The surface this antibody Fv covers is a largely helical face of a transcription regulator, where hydrophobic side chains lie among polar and charged ones. Every structure and outcome here is an in silico prediction, with binding judged by a model and never measured.

The target sequence is: MEKSESVLAMEKNFKLDPIDPTSRLILYRFVTLIEQRGQSISSFCTLASVDPLPIIDLMTEENVTRFPIELLPALCSGLGISVRDFFDFPPYNEVEK

The starting antibody is: VH: EVKLVESGGGLVKLGGSLKLSCAASGFTSLAATMSWVRQTPEKRLELVAAIDLLMEETYYPDTVKGLFTISRDNAKNTLYLQMSRLKSEDTALYYCTRRPLKLSPDDEFDYWGQGTSVTVSS VL: DIVLTQSTSSLSASLGDRVTITCRASQDVGNFLSWYQQRPDGTVKLLIYYASNLESGVPSRFSGSGSGTDYSLTITNLEQEDIATYFCQQYLDRARFTFGGGTKLEIK

Modelled complex:
């Protein structure tokens, strides 16, 4: 059984503070890329054959602080991009500042 | 049922202050961005404040920077706009907007309230 | 700030017509572009997001197209209820969006 009901109720308990800064950037990049495709997290993950719960838990559970980086190859495959292209955003595409 | 309800508008004198509220209810998706958008008497739509909950950042255009403050109360699921030193050009209809993270195909892309009117008079 | 220009501020058409409203951005917005309908009573409704995706409940006679800096909203088979002002919005940065000046559609 999915966490969809608990995620649907989590509006009042949205918890970004526990997420480490690198994982916030990765999450923000991922959300931006799926929005370009007009997709939701669940519809994209279904098409990419990826369990969305680790990503949802990152946003809702106090003890989940890191992006599930092991999913990144599958997410990129579903996006039709390389891992290199996924990280083509600041600060990862810069060497100054 | 998903709703955004603005309140707190009214008639206020030049230089005065006003605090607008936006009560959100029925939302089952995570908020990513909430904002205040105003429509001037000339019918132009202008963003006056936004809060990006993923990056925990606020944005204000230069026209209201230092004068308006967006804030939220997560426990009450309420967004606020504190307006100070109001000018005649701040007369407008103020909308609350919410753009959630789209968790499922059934989620809407964004939501708008019906607006609350602010009139600044001499 | 990214400026959106809707070159036509007012447009008249007949019932059943096909109309196209354009929106030009001052820079590439990466398809992060929405179209809104504002009815005469002031009600604002999202029609199109991500340049071409229809919002739930929006009739299929509305469609969006374009990329880069040039975007269009097309309405086919115009109906009386389509009397409204139409705004484009760019949201390249989720918190720093801007709107076009609007195109008022009237049915003659």
């Amino acid at each position: 059984m999915e966490k969809s009901e608990s995620v649907l109720a989590m509006e009042k308990n949205f918890k970004l503070d526990p997420i480490d800064p690198t994982s916030r950037l990765i999450l923000y990049r991922f959300v931006t890329l799926i929005e370009q495709r007009g997709q939701s997290i669940s519809s994209f993950c279904t098409l990419a054959s990826v369990d969305p719960l680790p990503i949802i838990d990152l946003m809702t559970e106090e003890n989940v602080t890191r992006f599930p980086i092991e999913l990144l190859p599958a997410l990129c495959s579903g996006l039709g991009i390389s891992v290199r292209d996924f990280f083509d955003f600041p600060p990862y595409n810069e060497v100054e500042k | 049922e998903v709703k955004l309800v603005e309140s707190g508008g009214g008639l206020v004198k030049l230089g005065g202050s006003l605090k607008l509220s936006c009560a959100a209810s029925g939302f089952t998706s995570l908020a990513a961005t909430m904002s205040w958008v105003r429509q001037t008497p000339e019918k132009r739509l202008e963003l006056v404040a936004a809060i990006d909950l993923l990056m925990e950042e606020t944005y204000y255009p230069d026209t209201v920077k230092g004068l308006f403050t967006i804030s939220r109360d997560n426990a009450k699921n309420t967004l606020y706009l504190q307006m100070s030193r109001l000018k005649s050009e701040d007369t407008a209809l103020y909308y609350c907007t919410r753009r959630p993270l789209k968790l499922s195909p059934d989620d809407e892309f964004d939501y708008w309230g019906q607006g609350t009117s602010v009139t600044v008079s001499s | 700030d990214i400026v959106l220009t809707q070159s036509t501020s007012s447009l008249s058409a007949s019932l059943g017509d096909r109309v196209t409203i354009t929106c030009r951005a001052s820079q590439d917005v990466g398809n992060f572009l929405s179209w809104y309908q504002q009815r005469p009573d002031g009600t604002v409704k999202l029609l199109i997001y991500y340049a071409s995706n229809l919002e739930s409940g929006v009739p299929s006679r509305f469609s969006g197209s374009g990329s880069g800096t040039d975007y269009s909203l097309t309405i086919t088979n115009l109906e009386q209820e389509d009397i409204a002002t139409y705004f484009c919005q760019q949201y390249l940065d989720r918190a720093r969006f801007t709107f076009g000046g609007g195109t008022k559609l009237e049915i003659k």

Numbering runs sequentially along each chain and follows no antibody scheme. Antibody residues are marked HC (heavy chain) or LC (light chain), and unmarked residues belong to the target. Each variant is made from, and compared with, the parent sequence, meaning the best design so far.

## A hydroxyl in CDR-L1

What does LC F32Y do? It weakens predicted binding. LC Phe32 packs against target Glu35 and Gln36, whereas the tyrosine variant has no reliable pose. The added hydroxyl may lack room or a hydrogen-bond partner.

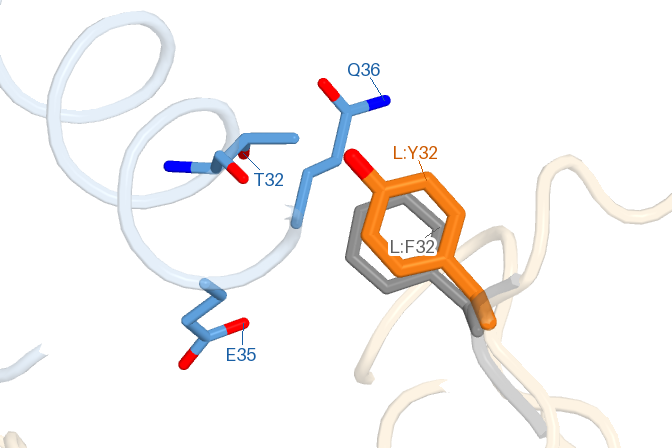
LC F32Y is laid onto the parent's pose near Thr32, Glu35 and Gln36, with the old side chain gray, the new one orange and target residues blue. Dashes in these pictures mark polar contacts in a single prediction; a bond that most other predictions lack is treated as absent in the text.

## A larger ring in CDR-L2

How does LC Y50W fare? Predicted binding is weaker. LC Tyr50 rests on target Gln36 and Arg37 and hydrogen-bonds to the Gln36 backbone, but with tryptophan the model cannot place the antibody confidently. Losing the hydroxyl or changing the ring's shape could be responsible.

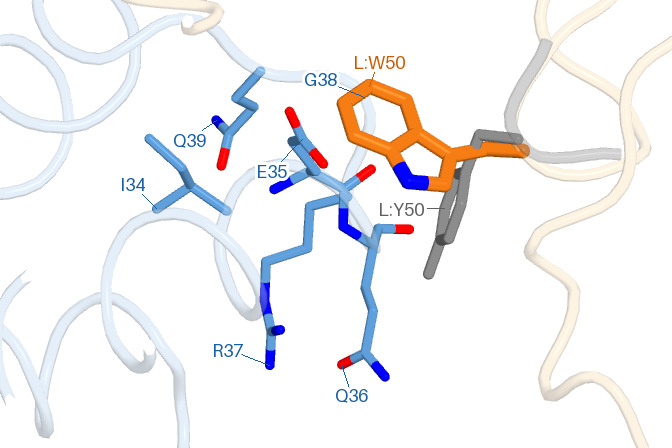
LC Y50W is laid onto the parent's pose beside target residues Ile34 to Gln39.

## Arginine in CDR-H3

What follows from HC S104R? Again, weaker predicted binding. HC Ser104 only grazes target Ser40 and Ser42, yet arginine leaves the pose uncertain. A long, charged side chain may be hard to accommodate here.

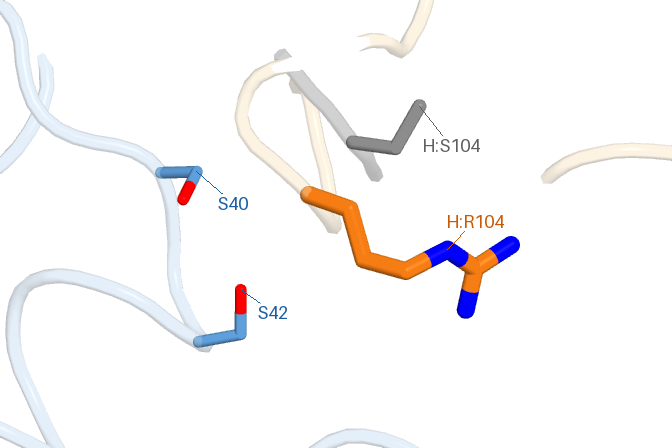
HC S104R is shown with target Ser40 and Ser42.

## An amide in CDR-H3

What happens when HC L103Q replaces a hydrocarbon with an amide? Predicted binding becomes much stronger, and this variant becomes the parent sequence. HC Gln103 gives up leucine's packing on target Ile41 but keeps the backbone hydrogen bonds with Ser42.

The pose also shifts. HC Leu30 leaves Phe14 to form a backbone hydrogen bond with Met59, and HC Ala31 settles against Val31 and Met59. HC Glu56 loses its salt bridge to Arg24, and LC Arg94 its packing on Tyr28. The gain probably owes more to this new seating than to the amide itself.

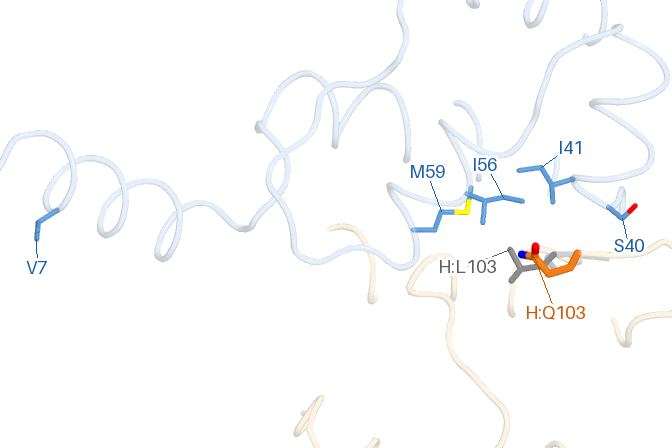
HC L103Q is shown with target Val7, Ser40, Ile41, Ile56 and Met59.

## Three hydrophobic replacements

How do HC L30I, E57I and Q103L work together? They make predicted binding much weaker. HC Ile30 lacks the bond to target Met59 and only brushes Phe14, HC Leu103 loses the backbone-to-backbone bond with Ser42, and HC Leu54 loses its bond to Arg24. HC position 57 makes no lasting contact before or after. No single mutation can be blamed.

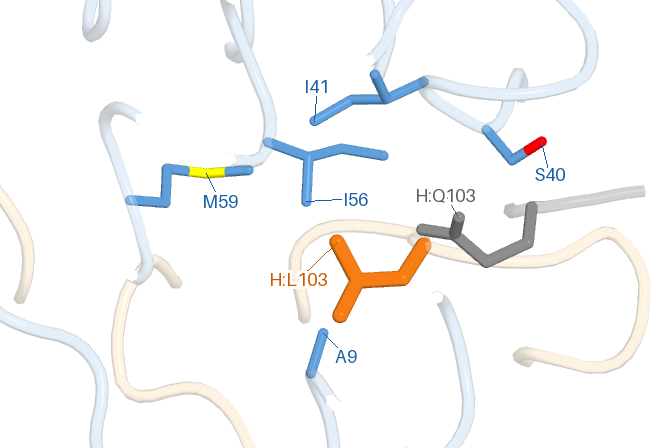
HC Q103L is shown with target Ala9, Ser40, Ile41, Ile56 and Met59.

## An isomer in CDR-H1

What does HC L30I do alone? Predicted binding is essentially unchanged, so the parent sequence stays. Isoleucine keeps the backbone bond with target Met59 and adds packing on Met59 and Glu61. By itself, then, it does not explain the previous loss.

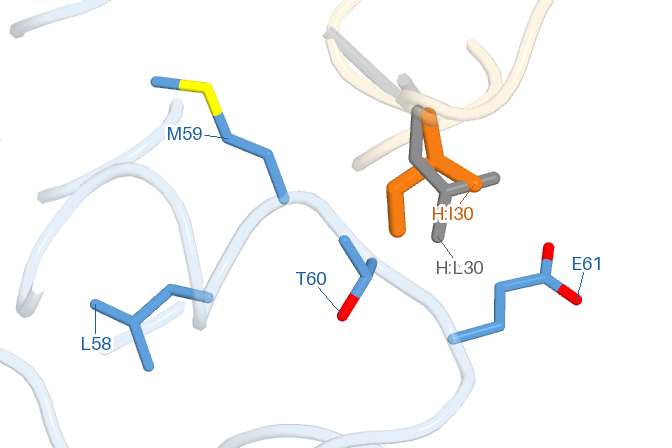
HC L30I is shown with target Leu58, Met59, Thr60 and Glu61.

## Proline in CDR-H3

What is the effect of HC K102P? Predicted binding is far weaker. Proline keeps lysine's contact with target Ser40 and its backbone bond with Ile41, while trading Gly38 for Val31 and Glu35. The pose shifts, however, breaking the bonds from HC Leu30 to Met59 and HC Leu54 to Arg24. In this parent, a stiffer loop may pull the other loops out of place.

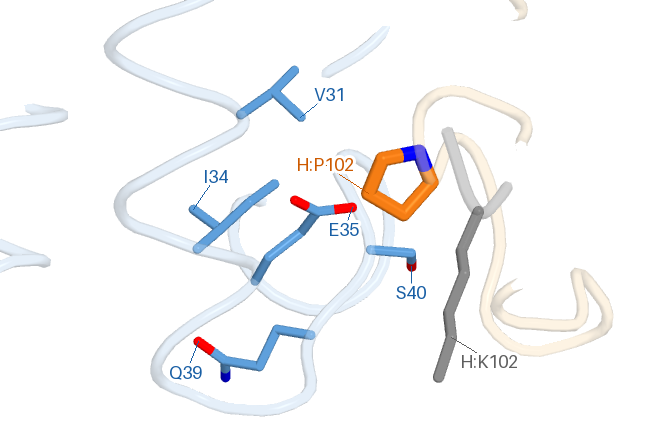
HC K102P is shown with the parent laid onto the new pose, near target Val31, Ile34, Glu35, Gln39 and Ser40.

## Glycine in CDR-L3

What comes of LC R94G? Much weaker predicted binding. LC Arg94 forms a salt bridge with target Glu35 and packs on Thr32 and Gln36, while the glycine variant finds no dependable pose. Glycine removes both charge and reach, and may also loosen the loop.

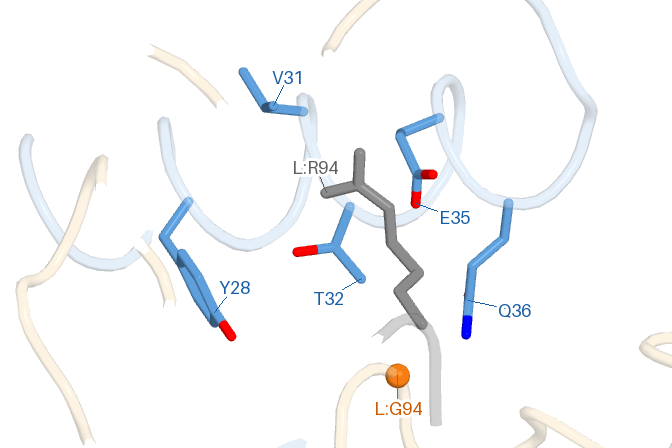
LC R94G is shown with target Tyr28, Val31, Thr32, Glu35 and Gln36.

## Mutations across two heavy-chain loops

What if HC L30I and Q103L are combined with HC P100E? Predicted binding is stronger, and all three enter the parent sequence. HC Ile30 keeps its bond to target Met59 and packs on Ile19, Met59 and Glu61. HC Leu103 bonds through its backbone to both Ile41 and Ser42 and packs on Met59. HC Glu100 has no steady contact, where proline grazed Glu35.

The earlier triple variant had HC E57I in place of HC P100E, so the outcome with these other two mutations depends on their company. Removing the proline may let CDR-H3 settle differently, but that mutation is never tested alone.

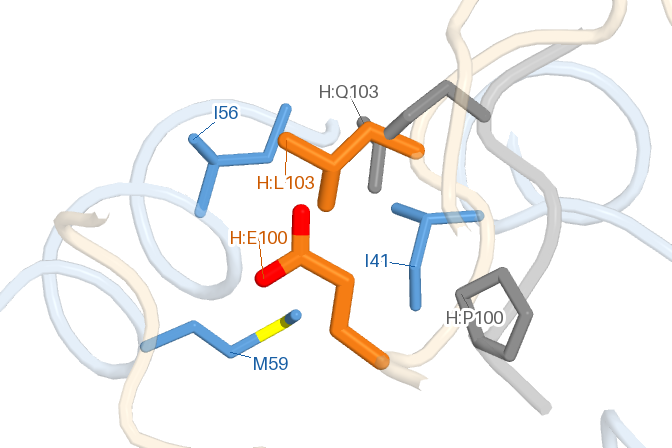
HC Q103L and P100E are shown with target Ile41, Ile56 and Met59.

## Histidine in CDR-H1

Does HC S29H change anything? Predicted binding stays about level, and the mutation is not kept. Histidine packs on target Met59, where serine only skimmed Met59 and Thr60. Its neighbour HC Ile30 loses packing on Met59 and Glu61, so gains and losses seem to cancel.

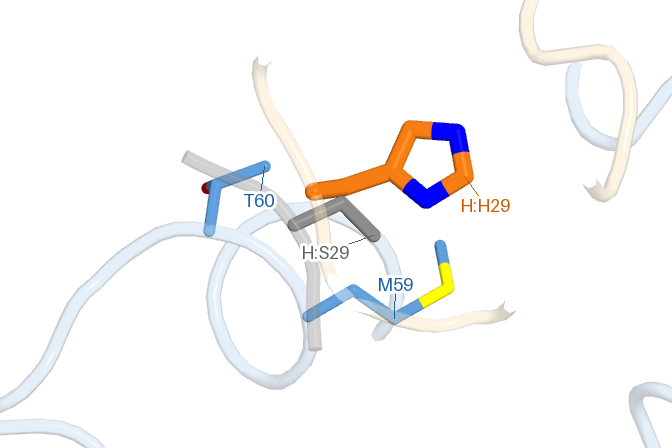
HC S29H is shown with target Met59 and Thr60.

## Polar side chains in three loops

How does the antibody respond to HC T28D, HC L103Q and LC Y50H? Predicted binding is far weaker, with no trustworthy pose. In the parent, HC Thr28 lightly touches target Met59 and Thr60, HC Leu103 packs on Met59, and LC Tyr50 bonds to the Gln36 backbone. Histidine's shorter reach is one plausible cause, though the three effects cannot be separated.

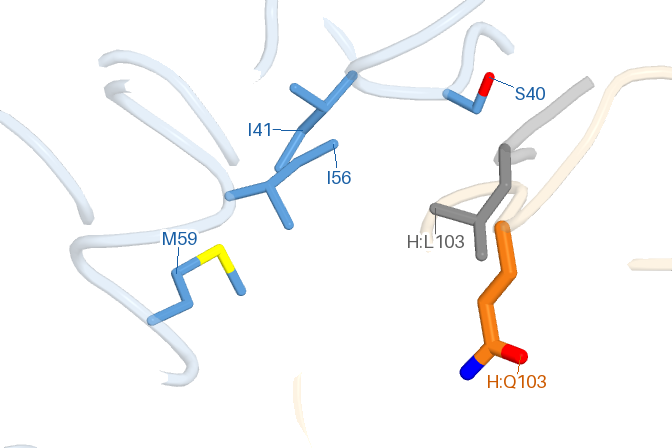
HC L103Q is shown with target Ser40, Ile41, Ile56 and Met59.

## Valine in CDR-H3

What does shortening a side chain with HC L101V do? It gives stronger predicted binding and a new parent sequence. Valine keeps leucine's packing on target Val31, Ile41 and Met59, dropping only Glu35. The compact, branched side chain may fit this hydrophobic patch with less crowding.

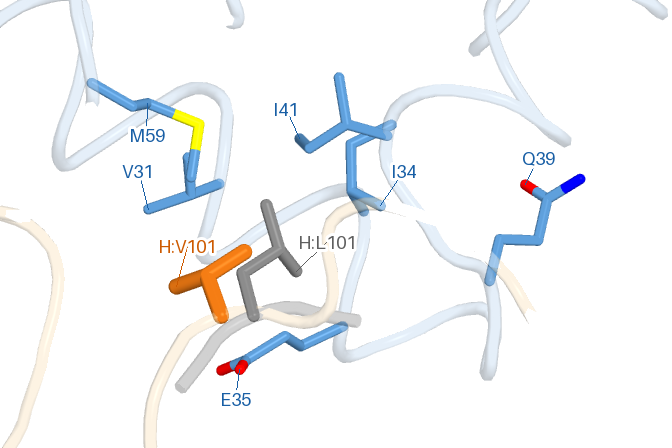
HC L101V is shown with target Val31, Ile34, Glu35, Gln39, Ile41 and Met59.

## Three small alcohols

What about HC I30T, HC S104T and LC F32S together? Predicted binding holds roughly steady, and none is kept. HC Thr30 exchanges hydrophobic packing for an extra hydrogen bond to the backbone of target Met59. HC Thr104 grazes Ser40 and Ser42 as serine did, and LC Ser32 loses the ring's contacts with Glu35 and Gln36. The pose shifts, and in this combination the aromatic ring appears dispensable.

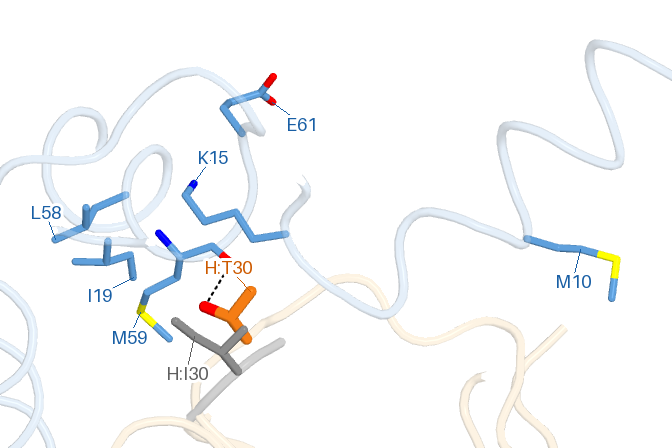
HC I30T is shown with target Met10, Lys15, Ile19, Leu58, Met59 and Glu61.

## An acid, a thioether and an amide

Where do HC L54E, HC L103M and LC Y50Q lead? To much weaker predicted binding and an unresolved pose. HC Leu54 packs on target Arg24, Leu27 and Tyr28, a surface that may suit hydrocarbon better than glutamate despite the nearby positive charge. But the variant also replaces HC Leu103 against Met59 and the LC Tyr50 ring against Gln36 to Gly38, so the cause stays open.

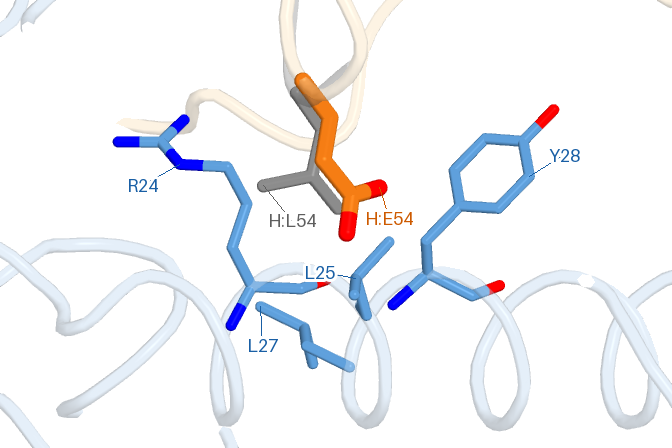
HC L54E is laid onto the parent's pose near target Arg24, Leu25, Leu27 and Tyr28.

## Proline with two light-chain mutations

How does HC K102P behave alongside LC N31K and L33F? Predicted binding is stronger, and all three are carried forward. Proline preserves the packing on target Ser40 and the backbone bond with Ile41, and HC Val101 gains contact with Glu35. Neither LC position has a steady contact before or after, so contacts explain little. Unlike the earlier parent, this one lacks HC Pro100, which may make a proline at HC position 102 easier to accept.

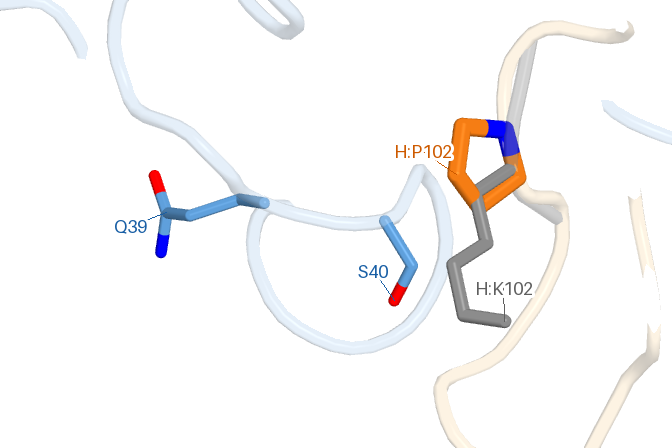
HC K102P is shown with target Gln39 and Ser40.

## Conservative changes in both chains

What do HC F109Y, LC E55D and LC A95V contribute? Predicted binding barely moves, and the parent sequence stands. None of these positions holds a contact with the target in either design, and new packing of HC Leu103 on Ile56 brings no evident benefit.

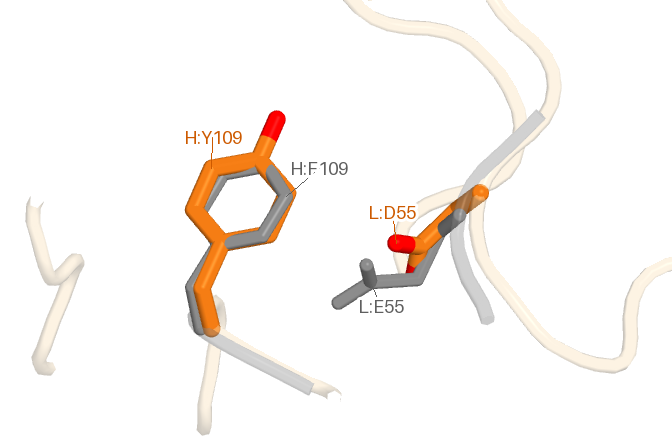
HC F109Y and LC E55D are shown with no target residue close enough to draw.

## Aspartate in CDR-H3

What happens with HC P102D? Predicted binding is much the same, so proline stays. Aspartate also packs on target Ser40 and keeps the backbone bond with Ile41, suggesting that the main chain matters more here than the side chain.

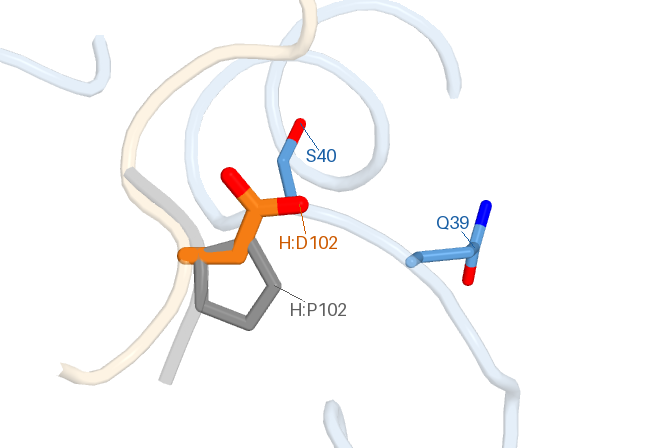
HC P102D is shown with target Gln39 and Ser40.

The best design overall carries HC L30I, P100E, L101V and K102P with LC N31K and L33F. Its modelled interface is confident, and its predicted binding is much stronger than at the start.

Its sequence is: VH: EVKLVESGGGLVKLGGSLKLSCAASGFTSIAATMSWVRQTPEKRLELVAAIDLLMEETYYPDTVKGLFTISRDNAKNTLYLQMSRLKSEDTALYYCTRREVPLSPDDEFDYWGQGTSVTVSS VL: DIVLTQSTSSLSASLGDRVTITCRASQDVGKFFSWYQQRPDGTVKLLIYYASNLESGVPSRFSGSGSGTDYSLTITNLEQEDIATYFCQQYLDRARFTFGGGTKLEIK

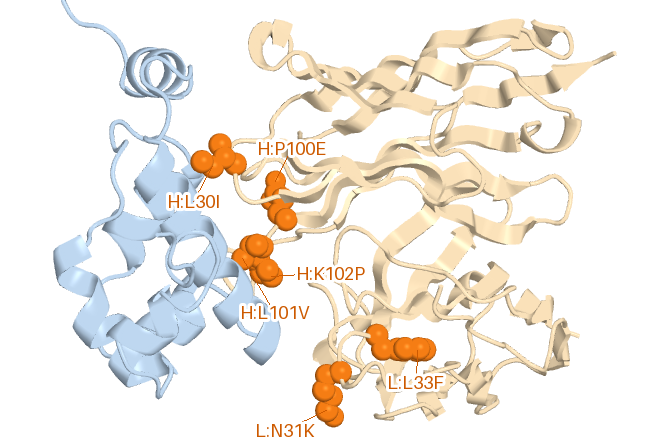
The whole complex shows the target in pale blue and the antibody in pale orange, with side chains that differ from the start as orange spheres.

On this target, the predictions favor a CDR-H3 whose backbone at HC positions 102 and 103 pairs with Ile41 and Ser42, with a compact valine at HC position 101 against Val31 and Ile41. The preferred side chains at HC positions 102 and 103 depend on the surrounding sequence. The stronger poses also bond the backbone of HC position 30 to Met59, which leucine, isoleucine and threonine can all do. HC Leu54 and Met55 provide hydrophobic cover around Arg24 and Tyr28, though neither is tested alone.

In the light chain, the predictions favor arginine at LC position 94 to pair with Glu35, and tyrosine at LC position 50 to pack on Gln36 to Gly38 and bond to the backbone there. They disfavor replacing either, adding a ring hydroxyl at LC position 32, or putting a long, charged side chain at HC position 104. They also disfavor gaining local contacts at the cost of the hydrogen bonds that appear to seat the other loops.